# Substitutions in a minibinder against a TfoX N-terminal domain-containing protein

The target is a TfoX N-terminal domain-containing protein from Sphingobacteriales.

Target sequence: MAYDEQLANQVRELLSDREDVTEKEMFSGICFMVDQKMCICVSGDELLCRIGSEKVQVELEKGNCRNMMNNGRVMKDYVYVEDTVPGNLKKLNYWVDLCLEFNPLAKSSKKKG

Starting binder: SEEEKDELIEFILIFIFFMKHVDSENVQKAIKELKELAEGANEPADELLKKVLAILSKYSPEMAESFLEQFEEYAASN

Predicted starting complex, target first:
Amino acid sequence: MAYDEQLANQVRELLSDREDVTEKEMFSGICFMVDQKMCICVSGDELLCRIGSEKVQVELEKGNCRNMMNNGRVMKDYVYVEDTVPGNLKKLNYWVDLCLEFNPLAKSSKKKG
Amino acid sequence: SEEEKDELIEFILIFIFFMKHVDSENVQKAIKELKELAEGANEPADELLKKVLAILSKYSPEMAESFLEQFEEYAASN
């Protein structure tokens, strides 16, 4: 299954005013890199959102996203969001904003300093 | 290092996110083994990576090569 191209285009549009965005095809999906750090990815009609451990706890309690793991090991900074319908820009913008809010704090492979 | 191990485990979970949508019995079996490996991981990163690649190669050498290539890019950019 390829990723939903309309969903990816809508993410692209929400990021279009930035100059630090690159796109990378990863396996069977697409990942949007911001400031050379993984920010938000699309696979099927789902999103993988890097929002940081504090927001992960908050959003999981709301019940609007899920961790990836079955047995107790959880991704600390990531959630996945199911049933992301193209055209629901309020939901999409909500998640993109959370990802962008965390992105400056995310780990980076660039040299220190 | 512990950071390298945590980074690899994180990438294993990211890989699973992308591959869970693939309609292939072999891919789904590989994912199951990777989940179990990641959950029980106590070994250093280099040893863990060898086990990841062994599991993937059993089902698809191309998948193993792709995993390694993309993990190297992930580690360099993350």

Nothing here was measured in a laboratory: every structure and outcome is a computed prediction.

## Step 1: F18Y

The binder's F18, in helix 1, rests against target M26, F27, G29 and C41. After F18Y, the binder is predicted to hold the target about as tightly as the baseline does. Tyrosine keeps those contacts and adds hydrogen bonds, including one to the backbone of target I30. These may only repay the cost of taking a hydroxyl out of water, and F18 stays.

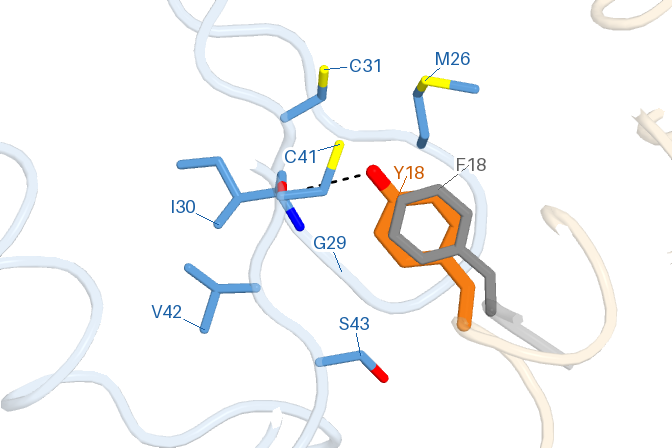
F18Y beside target M26, G29, I30, C41 and S43, with the old side chain gray, the new one orange and target residues blue. Each close-up shows one of several predicted models, with close polar atoms joined by dashes; the discussion ignores those that don't recur across predictions.

## Step 2: E3P

E3, at the start of binder helix 1, has no lasting contact with the target. The predicted effect of E3P is a tighter hold, and it enters the baseline. Proline makes no steady contact either, so the interface offers no explanation. It often suits the first turn of a helix and may steady this one.

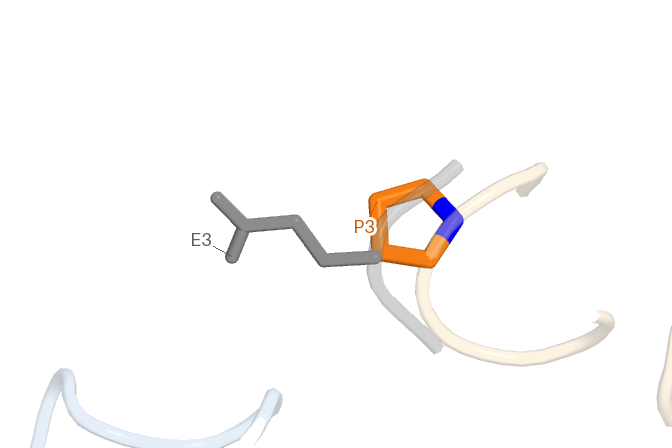
E3P, with no target residue near enough to draw.

## Step 3: F11L

Binder F11 lies against target M26 and F27. F11L leaves predicted affinity about level and is not kept. Leucine retains only F27, and the pose shifts, giving binder E10 a salt bridge with target R50 while other contacts lapse. A smaller hydrophobic side chain seems adequate here.

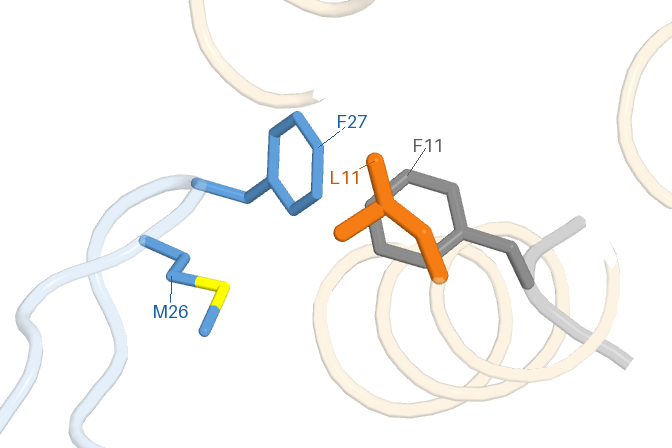
F11L beside target M26 and F27.

## Step 4: F67M

F67, in binder helix 4, only grazes target F27. With F67M, the modelled hold is looser than the baseline's, so F67 remains. Methionine grazes the same residue, but binder I9 and A38 lose contact with target N70. The ring may support the binder's own fold, an indirect role that the contacts cannot confirm.

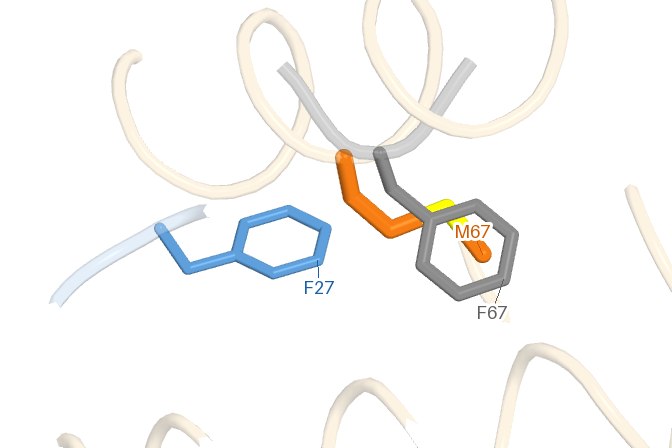
F67M near target F27.

## Step 5: E39V

E39, in binder helix 2, brushes target N70 and N71. E39V makes the predicted hold neither tighter nor looser and is set aside. Valine still brushes N71, while gains at the binder's C-terminus accompany losses along helix 1. The glutamate apparently contributes little in this pose.

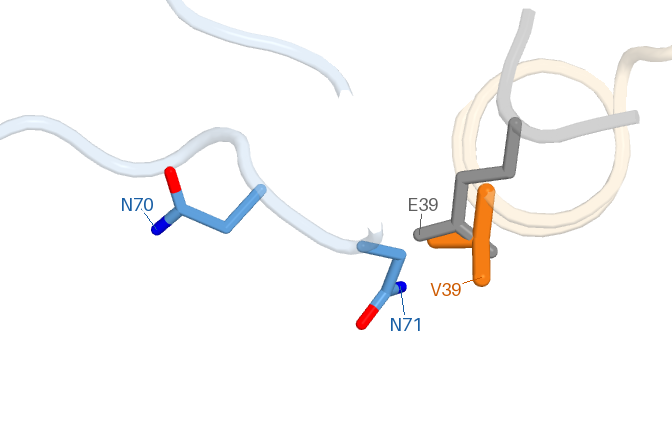
E39V near target N70 and N71.

## Step 6: N78H

The binder's last residue, N78, forms a backbone-to-backbone hydrogen bond with target S109. N78H gives roughly unchanged predicted affinity and is not adopted. Histidine loses the bond and sits loosely near target R50, Y78 and K107 to S109, suggesting that the bond matters little.

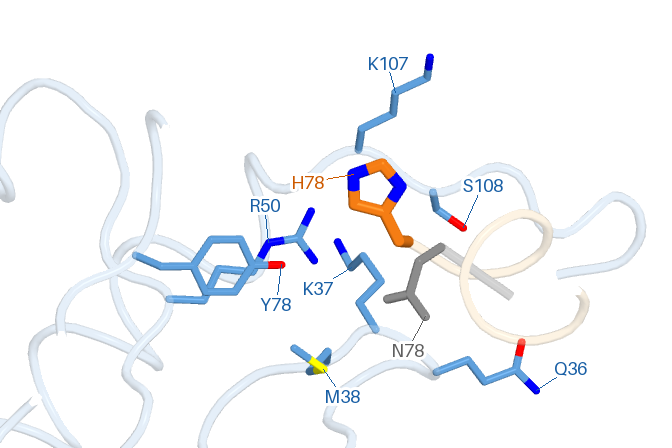
N78H among target residues including R50, Y78, K107 and S108.

## Step 7: N78Q

N78Q lengthens the same binder residue, whose backbone pairs with target S109, by one methylene. The binder is expected to hold on about as well as the baseline, which keeps N78. Glutamine also gives up the bond and only skims target R50, K107 and S108. The chain end is probably mobile enough to accommodate either replacement.

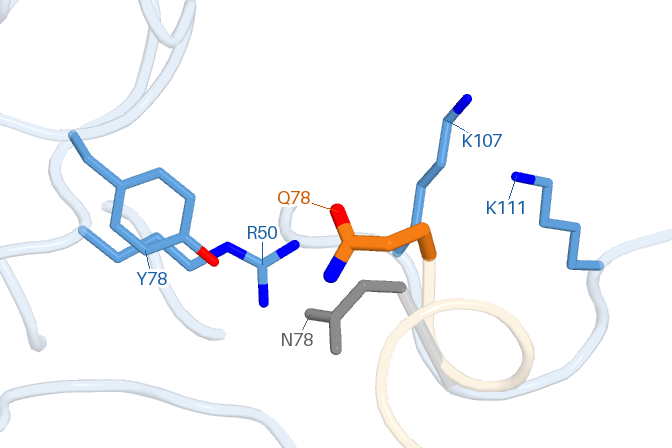
N78Q near target R50, Y78, K107 and K111, with the old binder laid onto the new pose.

## Step 8: F18M

In the baseline, binder F18 contacts target M26, F27, G29, I30 and C41, and its backbone hydrogen-bonds to S43. F18M tightens the predicted hold and is carried forward. Methionine keeps M26, F27, G29 and C41, and neighbouring binder M19 gains target S28. Since tyrosine brought no benefit, a flexible hydrophobic chain may fit this patch more comfortably than either rigid ring.

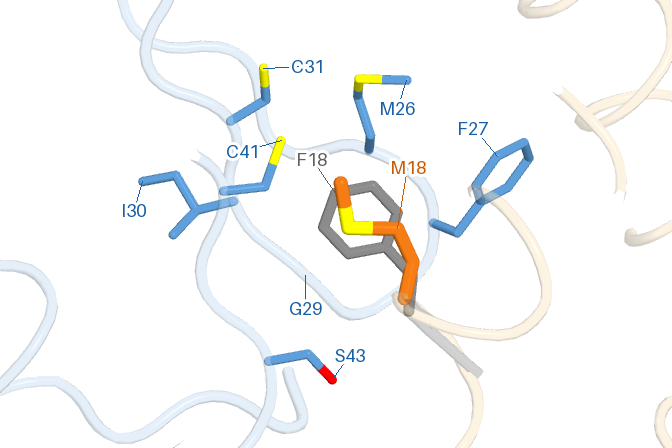
F18M beside target M26, F27, G29, I30 and C41.

## Step 9: Q70W

Q70, in binder helix 4, leans on target F27. Q70W brings a loss of predicted affinity and is dropped. Tryptophan reaches target K24, M26 and C31 instead, while binder F11 loses M26 and F27 and binder M18 loses F27. The bulky indole seems to compete with helix 1 for the same surface.

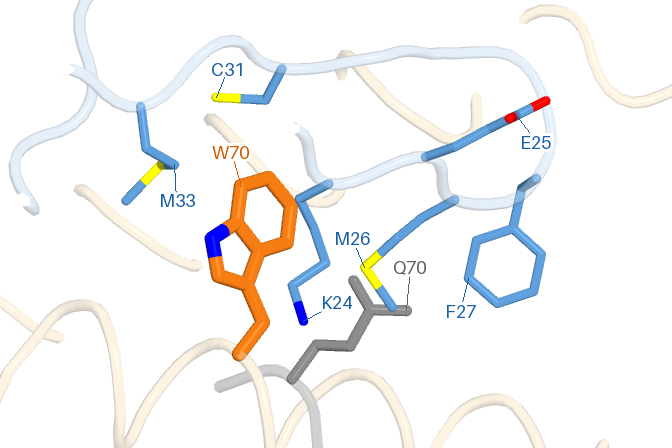
Q70W beside target K24, M26, F27 and C31.

## Step 10: M19K

Binder M19 touches target F27 and S28. After M19K, the binder is predicted to grip more tightly than the baseline, and the lysine stays. It keeps only F27, and the pose shifts: binder E7 meets target S109, and binder E10 reaches target M38 and forms a salt bridge with R50. Lysine can lay its aliphatic stem on a ring while leaving its charge in water. The new pose may help, although F11L produced the same bridge without a gain.

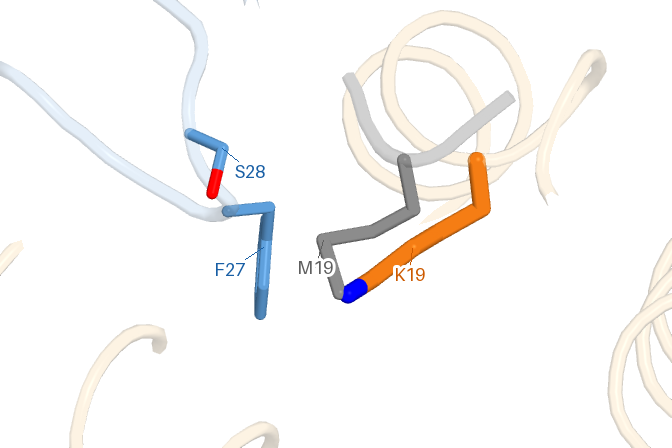
M19K beside target F27 and S28.

## Step 11: D6T+Y74K+A75I+A76I

Binder D6 contacts target V74. Binder Y74 lies against target K24, M26 and M33, with a backbone hydrogen bond to K24. The backbone of binder A75 bonds to target K110, which A76 lightly touches. Together, the substitutions make the modelled hold far looser, and none is kept.

T6 has no steady partner, K74 only grazes target M38 and S109, and both isoleucines make glancing contacts. The bridge from binder E10 to target R50 also goes. Removing an aromatic ring from two methionines is a plausible cause, but no single substitution can be blamed.

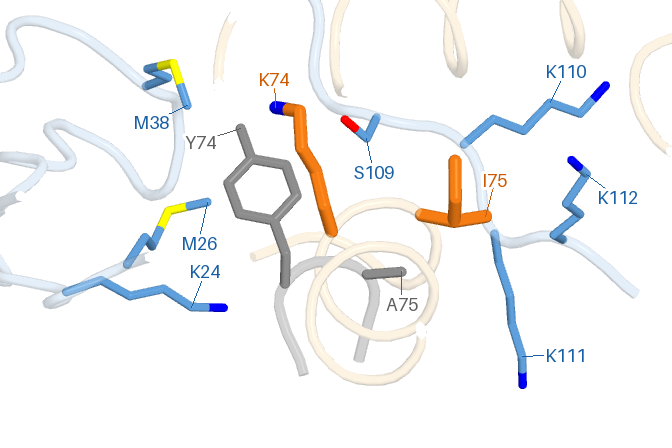
Y74K and A75I near target K24, M26, M38 and S109 to K112.

## Step 12: F17D

Binder F17 nestles among target C41, V42, S43, E46, L47, L48, M68 and Y80. F17D causes a large loss of predicted affinity and is discarded. The variant cannot be placed reliably on the target. Aspartate would probably leave this largely hydrophobic pocket underfilled while bringing a negative charge close to E46.

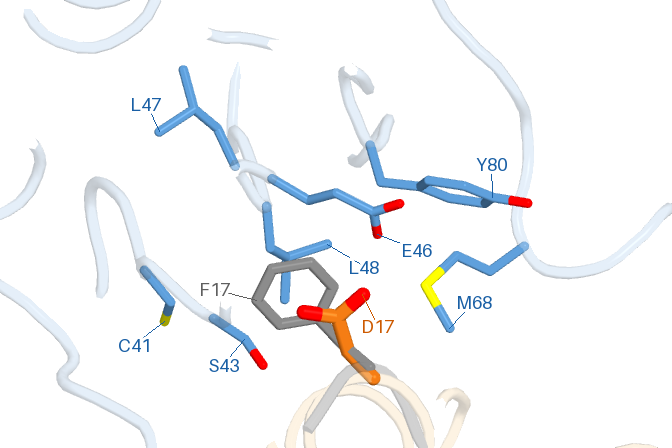
F17D among target C41, S43, E46, L47, L48, M68 and Y80, with the variant laid onto the earlier design's pose.

## Step 13: K19E

Binder K19 rests on target F27, and K19E reverses its charge. The binder is then expected to hold more loosely than the baseline, so lysine remains. Glutamate keeps F27 and adds hydrogen bonds to target S28, but the pose shifts, separating binder E7 from target S109 and binder E10 from target R50. Lysine's advantage over both methionine and glutamate may therefore lie in the pose it favors.

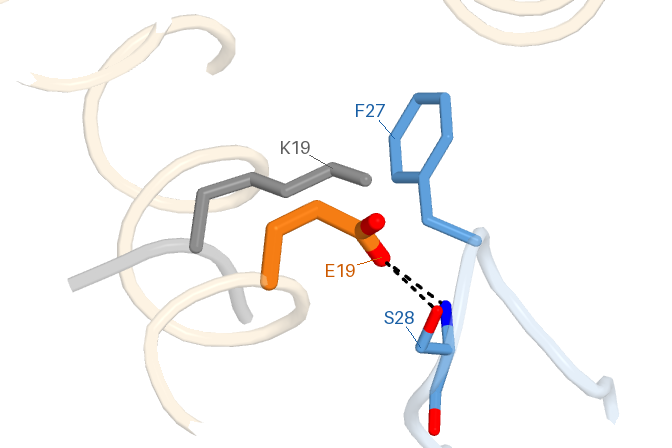
K19E beside target F27 and S28.

## Step 14: P3Y+E7D+F17H+A76S

Binder P3 skims target S109, E7 hydrogen-bonds to it, F17 fills the pocket around target L48 and Y80, and A76 brushes target K110. The combined effect is a far looser predicted hold, and the baseline stands. No reliable arrangement of the complex emerges. Given F17D, the smaller, more polar histidine is the natural suspect, though the other substitutions may contribute.

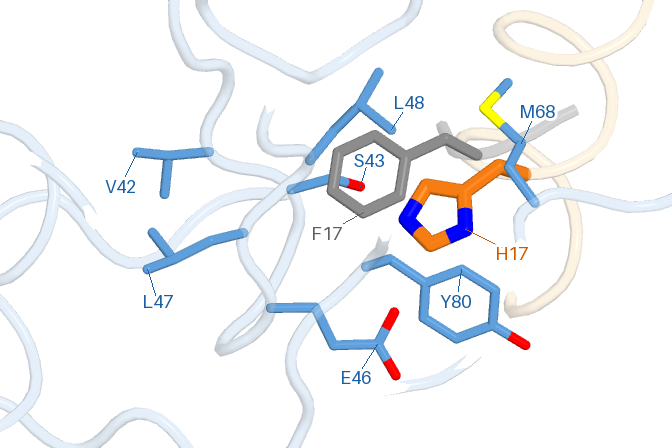
F17H among target V42, S43, E46, L47, L48, M68 and Y80.

## Step 15: D6L

Binder D6 sits against target V74. D6L gives a large drop in predicted affinity and is not retained. Leucine makes only faint contact with V74, and the pose shifts, again breaking the contacts of binder E7 and E10 with target S109 and R50. Aspartate may help position helix 1, which would also fit the result of the combination containing D6T. Its one contact does not explain so large an effect.

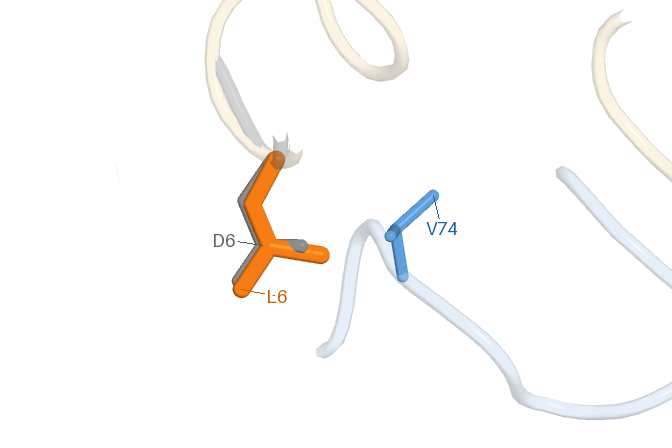
D6L near target V74, with the old binder laid onto the new pose.

## Step 16: K29N+Q70A+E72K+N78D

Binder K29 and E72 have no regular target partners. Binder Q70 touches target M26 and F27 and hydrogen-bonds to the F27 backbone, while the backbone of binder N78 bonds to target K110. With these substitutions, the binder is predicted to hold more tightly than the baseline, and all are kept.

N29 and K72 remain out of steady contact, and A70 keeps F27. D78 hydrogen-bonds to target T22 and forms a salt bridge with K24. That charge pair could help, as could a small side chain where tryptophan seemed to crowd helix 1, but neither is tested alone.

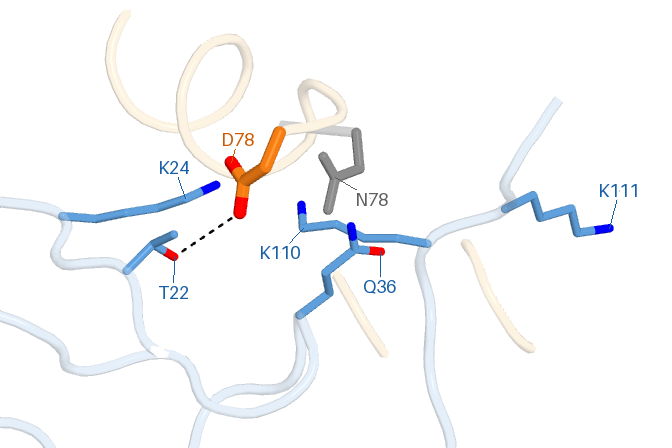
N78D near target T22, K24, Q36, K110 and K111.

## The final design

The best design carries E3P+F18M+M19K+K29N+Q70A+E72K+N78D and is predicted to bind far better than the start, with a confidently modelled interface.

Final binder: SEPEKDELIEFILIFIFMKKHVDSENVQNAIKELKELAEGANEPADELLKKVLAILSKYSPEMAESFLEAFKEYAASD

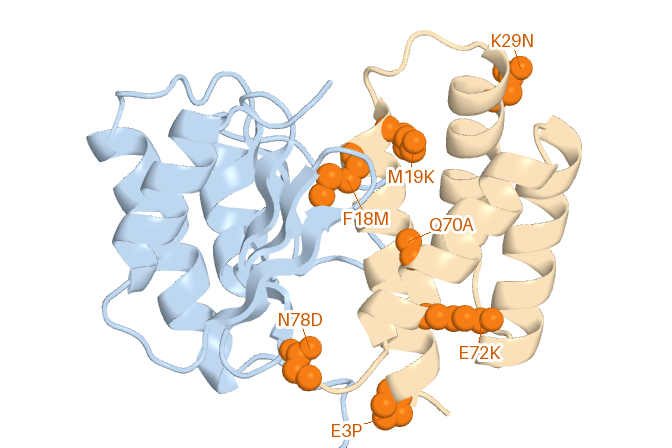
The final complex, with the target pale blue, the binder pale orange and side chains that differ from the start as orange spheres.

## What this target wants

The predictions favor a hydrophobic face on binder helix 1, anchored by phenylalanine at 17 in the pocket around target C41, L48, M68 and Y80. Binder L13 and I14 flank it, while F11, F15 and M18 gather around target F27. Methionine does better than the rings tried at 18, and leucine is tolerated at 11. Binder Y74 covers target M26 and M33, though its importance is never isolated.

At the rim, the modelled complex pairs binder E7, E10, K20 and D78 with target K110, R50, E46 and K24, respectively. Within the binder, the predictions also favor proline at 3, aspartate at 6, lysine at 19 and phenylalanine at 67, probably through fold or pose.

They argue against a small or polar residue at binder position 17, tryptophan at 70, glutamate at 19 and leucine at 6. Extra hydrogen bonds alone are a poor guide, since neither F18Y nor K19E turns them into a predicted gain.